Q: What is the target?

A: An AraC family transcriptional regulator from Pseudomonas, or possibly one domain of it. The binder is a 91-residue minibinder. Every structure and outcome discussed here is computed, not measured.

Q: Here is the target: MALIQQNAIKAACAIETQKKTTGGLSPWRETLVKQLILDHLDDPLEVTELARACALSRSHFSRAFKCSIGVSPQDWIRLQRIARAKHLIQNTDMTLTQISLECGFCDQAHFSHIFTRSEGITPFAWRCRTVRSLPPLTIKRSQPSPAPTAAHITA

And the starting design: SPSRWSLFENMKVFFRGKGFSEAAEELFEFFVRVREELREEEGEDEEGEERVYREVLRRMKRKMKEYGDPEARLLYEVLREMFEDYVEARR

Modelled complex:
Amino acid sequence: MALIQQNAIKAACAIETQKKTTGGLSPWRETLVKQLILDHLDDPLEVTELARACALSRSHFSRAFKCSIGVSPQDWIRLQRIARAKHLIQNTDMTLTQISLECGFCDQAHFSHIFTRSEGITPFAWRCRTVRSLPPLTIKRSQPSPAPTAAHITA
Amino acid sequence: SPSRWSLFENMKVFFRGKGFSEAAEELFEFFVRVREELREEEGEDEEGEERVYREVLRRMKRKMKEYGDPEARLLYEVLREMFEDYVEARR
Repeated sequence: MALIQQNAIKAACAIETQKKTTGGLSPWRETLVKQLILDHLDDPLEVTELARACALSRSHFSRAFKCSIGVSPQDWIRLQRIARAKHLIQNTDMTLTQISLECGFCDQAHFSHIFTRSEGITPFAWRCRTVRSLPPLTIKRSQPSPAPTAAHITA
Repeated sequence: SPSRWSLFENMKVFFRGKGFSEAAEELFEFFVRVREELREEEGEDEEGEERVYREVLRRMKRKMKEYGDPEARLLYEVLREMFEDYVEARR
């Protein structure tokens, strides 16, 4: 009973939104383009190709995408690739070279540059912070102590 | 593949991204089957492809009305709009 009523409300909202969307992506275009991006993160993704899939000019697509999603297509793709890279770093033993290719970067240097701009540190440093290849008893001390050995931990 | 951005592949992507009713799923299966049958008869050029889509969408509309299902109607309307926008963009 309540589920059927909620489905009817969702359907009515979707239809009304579709008819009122004049500055953003129509519902089918938004659904399609998000799915295409997520399905193809490991491939080159060109904004012109995404626009063509939506049957829009590149300039119209870019404006509509930003209106609906809140960021440019290029920024959204970058965010998804970085999120996937973080997931792979945390959950697999893949090398950073393998991760860069799996996430659609042309090489590890490009990946590291983009990742660092997004996260503030390199992918290598980010992995070390989250996983730490530790000997059993290696303990980091933050500062500030009379202890003389603060420089042994950088990668 | 060379066809990852084709109209038909995009229609399949849209369909997979939604949780459609059983009636809408049957309607999509009908669409796929009839499209394939007509493609074998019409040849592979752009004009043949457009004739195929126009005819399969016409049959799909009739079958969609037999279901009386809101999601089947939504599916039909989306696929028709995708086709029409695709044709308009190629001109």

Where do they meet?

A: On a mostly helical surface of the target. Binder Trp5 lies against target Leu36, His40, Glu49, Leu50 and Ala53, while binder helices 1 and 4 flank target Trp28.

Q: The first round mutates the binder with Glu81→Trp. Is this predicted to be the better binder?

A: No, predicted far worse. Glu81, in helix 4, only grazes target Trp28, and the variant has no reliable pose. The bulky ring may not fit, or the negative charge may matter.

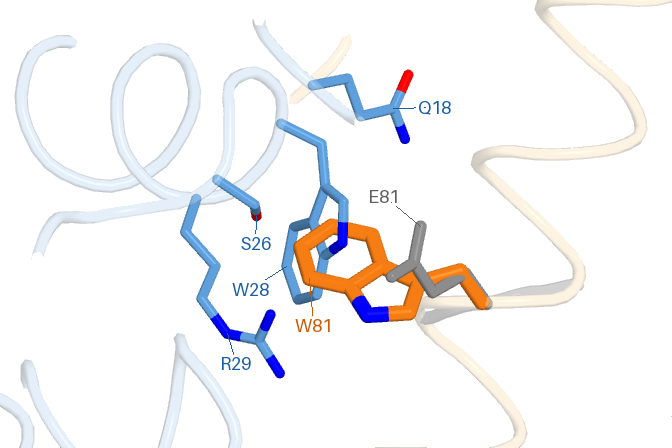
Glu81→Trp overlaid on the earlier pose near target Trp28 and Arg29, with the old side chain gray, the new one orange and target residues blue. Each close-up shows one of several predicted models, with close polar atoms joined by dashes; some don't hold up in repeat predictions, and the text doesn't count them.

Q: If built, would Arg16→Tyr/Glu81→Val/Asp85→Ser beat the best design so far?

A: Probably not; it is predicted to fall far short. Binder Arg16 skims target Asp39, and binder Asp85 forms a salt bridge with target Arg29. With three charges removed, no dependable pose emerges, and no single mutation can be blamed.

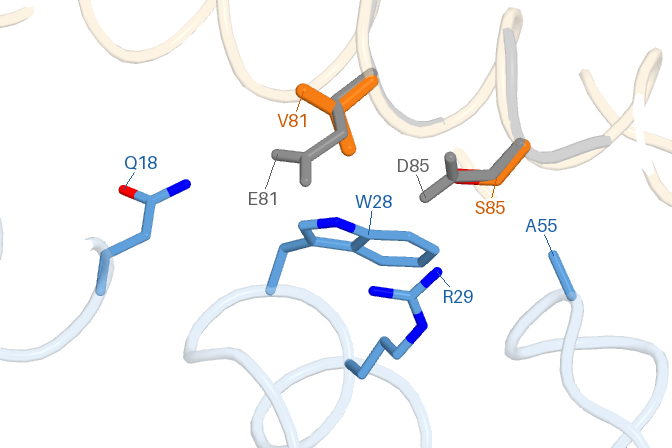
Glu81→Val and Asp85→Ser overlaid on the earlier pose near target Trp28 and Arg29.

Q: True or false: Asn10→Leu/Glu81→Leu/Ala89→Pro is predicted to bind less tightly than the best design so far.

A: True, much less tightly. Binder Asn10 rests on target Leu32 and binder Ala89 on target Ala55, but the variant's placement is uncertain. Proline could disturb helix 4, and Glu81 is gone again.

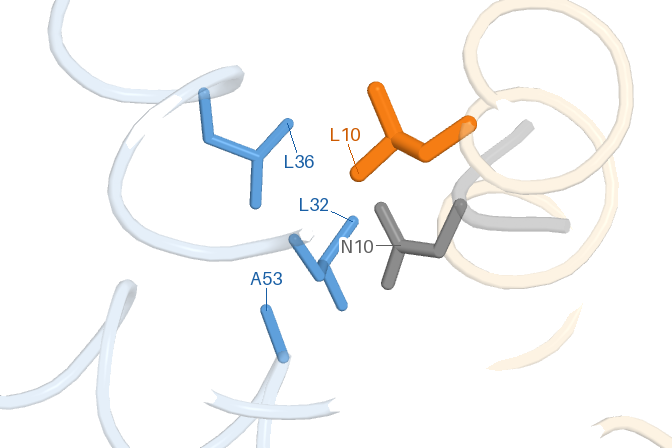
Asn10→Leu overlaid on the earlier pose near target Leu32, Leu36 and Ala53.

Q: Up, down or flat: how does Arg16→Lys/Val78→Ile/Asp85→Pro affect predicted binding?

A: Sharply down, with no trustworthy pose. Binder Val78 sits against target Trp28, where isoleucine adds bulk. Proline is also suspect, since it cannot keep the salt bridge to target Arg29 and tends to break helices.

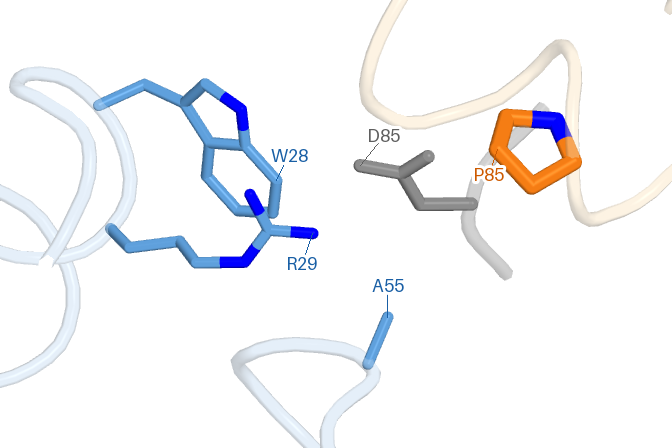
Asp85→Pro overlaid on the earlier pose near target Trp28, Arg29 and Ala55.

Q: Is Ser21→Asn/Val78→Ala predicted to bind better?

A: No, far worse, without a settled pose. Binder Ser21 is a loop residue with no lasting target contact. Shrinking Val78 might weaken packing on target Trp28 in this sequence, but that is unproven.

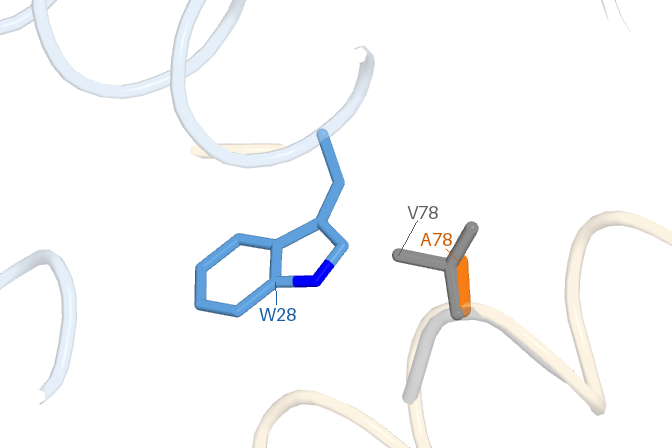
Val78→Ala overlaid on the earlier pose beside target Trp28.

Q: Would Trp5→Arg/Ala89→Phe beat the best design so far?

A: Probably not; the prediction is far poorer, with no clear placement. Arginine seems ill suited to the largely hydrophobic patch that binder Trp5 covers, though phenylalanine might also crowd target Ala55.

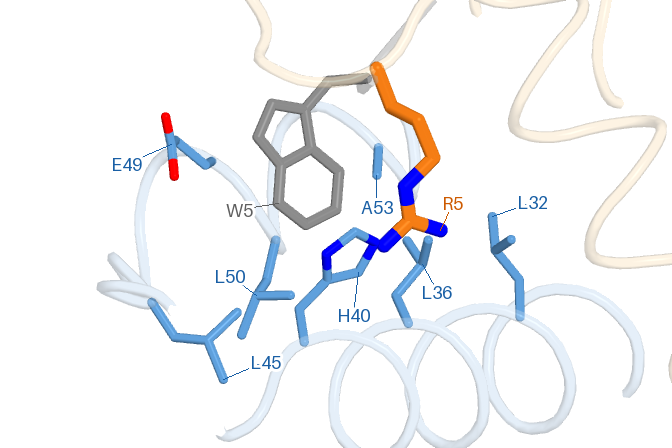
Trp5→Arg overlaid on the earlier pose among target Leu36, His40, Glu49, Leu50 and Ala53.

Q: True or false: Ser3→Pro/Ser21→Asn/Tyr86→Asn is expected to bind less tightly.

A: False; it is predicted to bind more tightly and becomes the best design so far. Binder Pro3 meets target Arg52, where serine had no steady partner, and neighboring Arg4 gains packing on target Glu49. Proline may stiffen this loop, though the mutations share the credit. Binder Asn21 still makes no stable contact, and Asn86 brushes target Trp28 as well as the Ala55 that tyrosine grazed.

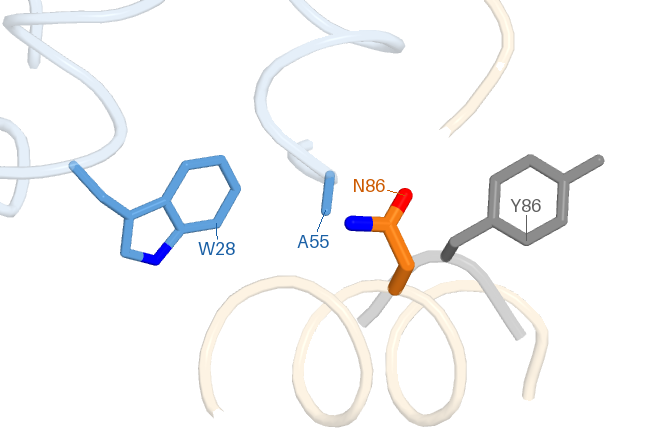
Tyr86→Asn near target Trp28 and Ala55.

Q: Up, down or flat for predicted binding with Lys18→Ala?

A: Up, and it is carried forward. In helix 1, lysine has no regular partner, while alanine just reaches target Thr31. Binder Asp85 loses a hydrogen bond to target Trp28, so the contacts hardly explain the gain.

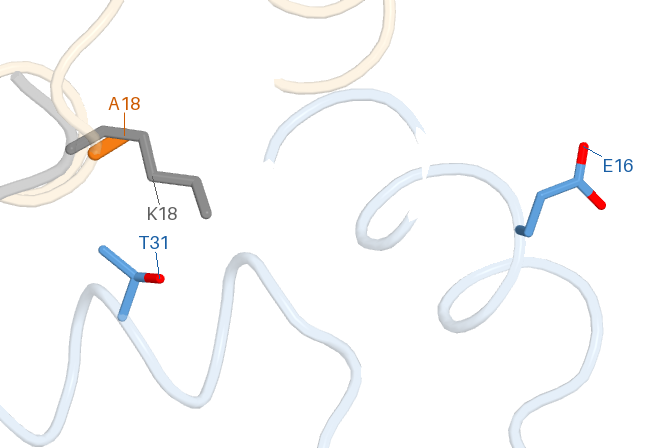
Lys18→Ala near target Glu16 and Thr31.

Q: Is Asp85→Ala predicted to be the better binder?

A: No, predicted comparable, so it is not kept. The salt bridge with target Arg29 gives way to faint contacts with target Trp28, Arg29 and Ala55. That charge pair appears dispensable here.

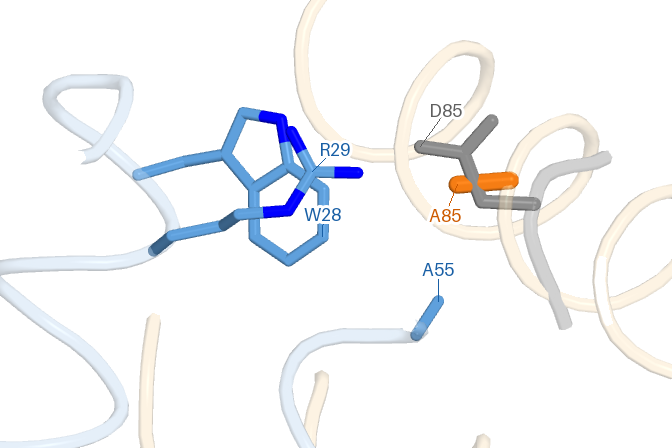
Asp85→Ala near target Trp28, Arg29 and Ala55.

Q: Would Ala18→Tyr beat the best design so far?

A: Probably not; they are predicted to be even, and alanine stays. Tyrosine trades a light touch on target Thr31 for packing against target Lys10 and Ala14. Since small and large side chains both serve, removing lysine may be what helped earlier.

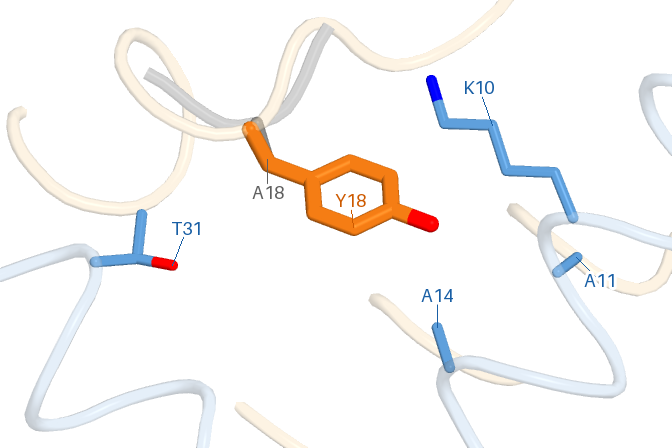
Ala18→Tyr near target Lys10, Ala14 and Thr31.

Q: True or false: Val78→Ala/Asp85→Ala is predicted to bind less tightly.

A: False; predicted binding is tighter, and both mutations are kept. Binder position 78 eases off target Trp28, while Ala85 packs against that ring instead of pairing with target Arg29. Asp85→Ala alone changed little, so the gain seems to need Ala78, perhaps letting helix 4 settle differently. Val78→Ala fared badly alongside Ser21→Asn in the starting design, so context evidently matters.

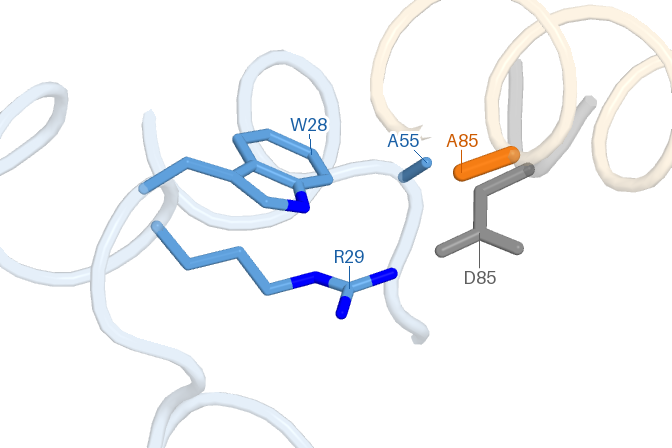
Asp85→Ala beside target Trp28, Arg29 and Ala55.

Q: Up, down or flat for predicted binding with Arg4→Lys/Glu71→Lys/Glu81→Arg?

A: Down. Binder Arg4 forms salt bridges with target Asp43 and Glu49; lysine loses them, though it retains packing and a hydrogen bond to the target's Pro44 backbone. Binder Glu81 by now pairs with target Lys19 and packs on Trp28, whereas arginine only skims the ring. Either loss could account for the drop. Binder Lys71 merely brushes target Ile9.

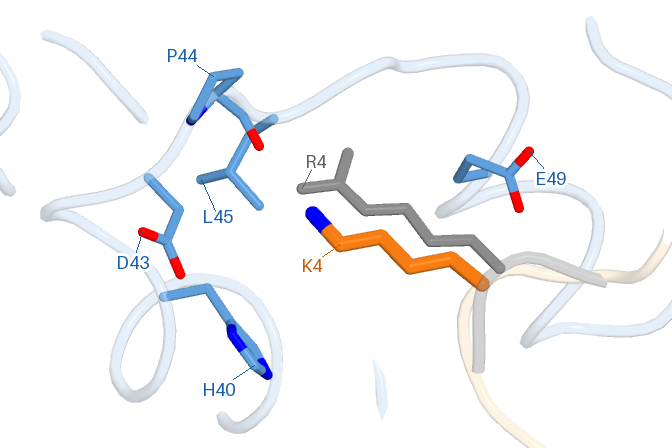
Arg4→Lys near target Asp43, Pro44 and Glu49.

Q: Is Glu71→Met predicted to bind better?

A: No, about the same, and it is set aside. This helix 4 position goes from no steady contact to grazing target Ile9, probably too little to matter.

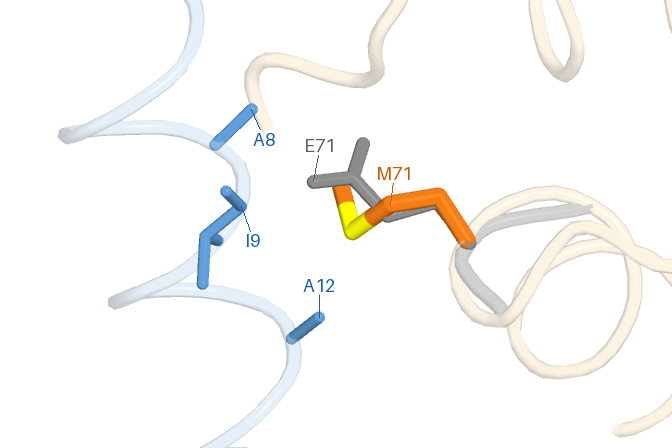
Glu71→Met near target Ala8, Ile9 and Ala12, with the old binder overlaid on the new pose.

Q: Would Leu74→Ala beat the best design so far?

A: Probably not; the prediction is a tie, so leucine remains. Its marginal contact with target Ile15 disappears, suggesting that this part of helix 4 contributes little.

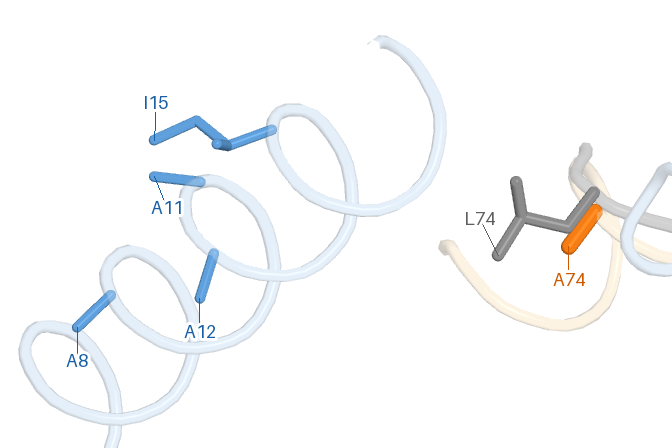
Leu74→Ala near target Ala11, Ala12 and Ile15.

Q: True or false: Arg4→Leu/Ala18→Glu is expected to bind less tightly.

A: True, far less tightly in the prediction, and the pose moves. Binder Glu18 packs on and hydrogen-bonds to target Thr31, but Leu4 keeps none of arginine's contacts. Losing that charged anchor is a plausible cause, though it is not tested alone.

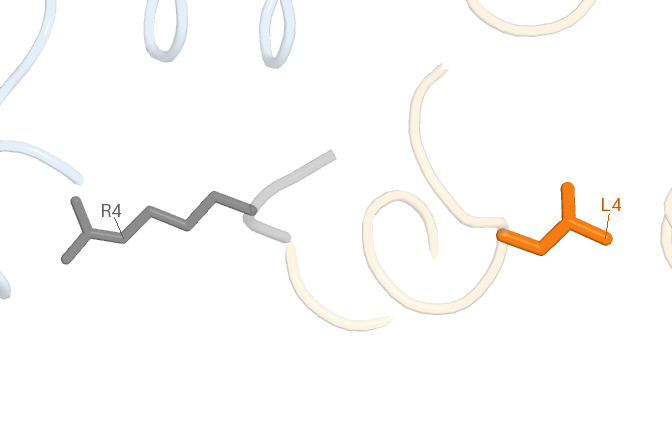
Arg4→Leu with the old binder overlaid on the new pose and no target residue near enough to draw.

Q: Up, down or flat for predicted binding with Arg62→Glu/Glu71→Gln?

A: Flat, so neither is kept. These binder positions, in helices 3 and 4, have no consistent target contact before or after, which may explain their tolerance.

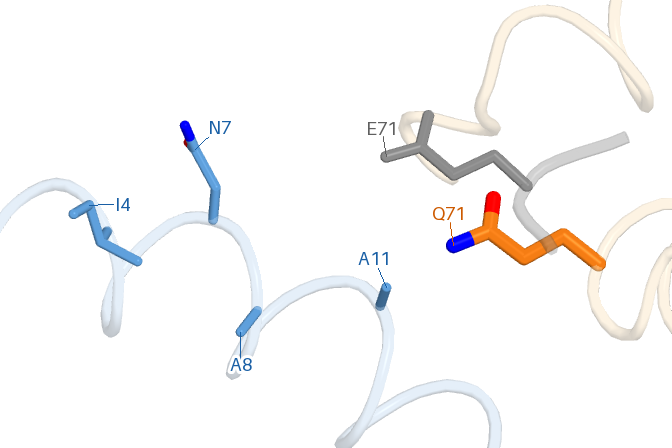
Glu71→Gln near target Ile4, Asn7, Ala8 and Ala11.

Q: Is Phe14→Val/Gly17→Leu predicted to be the better binder?

A: No, predicted far worse. Binder Phe14 lies against target Trp28 and Thr31, while valine contacts target Leu32 instead. Binder Leu17 packs on target Thr31 and Gln35, which glycine only skims, but binder Val13 loses target Leu36. The missing ring, the added bulk or both may unseat helix 1.

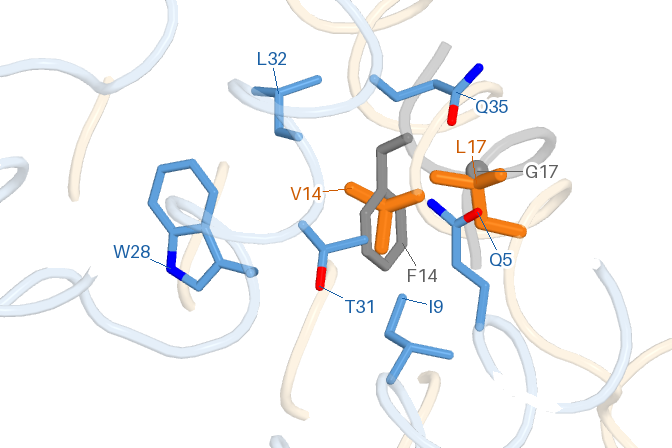
Phe14→Val and Gly17→Leu near target Trp28, Thr31, Leu32 and Gln35.

Q: Which design is best overall?

A: The one carrying Ser3→Pro/Lys18→Ala/Ser21→Asn/Val78→Ala/Asp85→Ala/Tyr86→Asn. It is predicted to bind far better than the start, with a confidently modelled interface.

Its sequence is: SPPRWSLFENMKVFFRGAGFNEAAEELFEFFVRVREELREEEGEDEEGEERVYREVLRRMKRKMKEYGDPEARLLYEALREMFEANVEARR

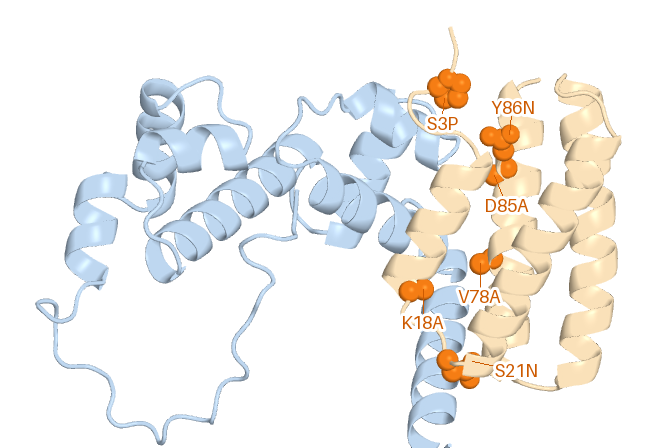
The final complex, with the target pale blue, the binder pale orange and side chains that differ from the start as orange spheres.

Q: What does this target want from a binder?

A: The predictions favor a loop with Pro3 against target Arg52, Arg4 bridging target Asp43 and Glu49, and aromatic Trp5 covering the patch around target Leu36 and His40. In binder helix 1, Asn10 and Val13 cover target Leu32, Arg16 pairs with target Asp39, and position 18 does better with alanine or tyrosine than lysine.

Around target Trp28, they favor the binder's hydrophobic Phe14 and Met82, small alanines at 78 and 85 together, and acidic Glu81 reaching target Lys19. Binder positions 62, 71 and 74 look tolerant.

They argue against tryptophan at binder position 81. More tentatively, because these mutations came in groups, they discourage other replacements of Glu81, changes to Arg4, Trp5 or Phe14, bulk at 17 and proline in helix 4.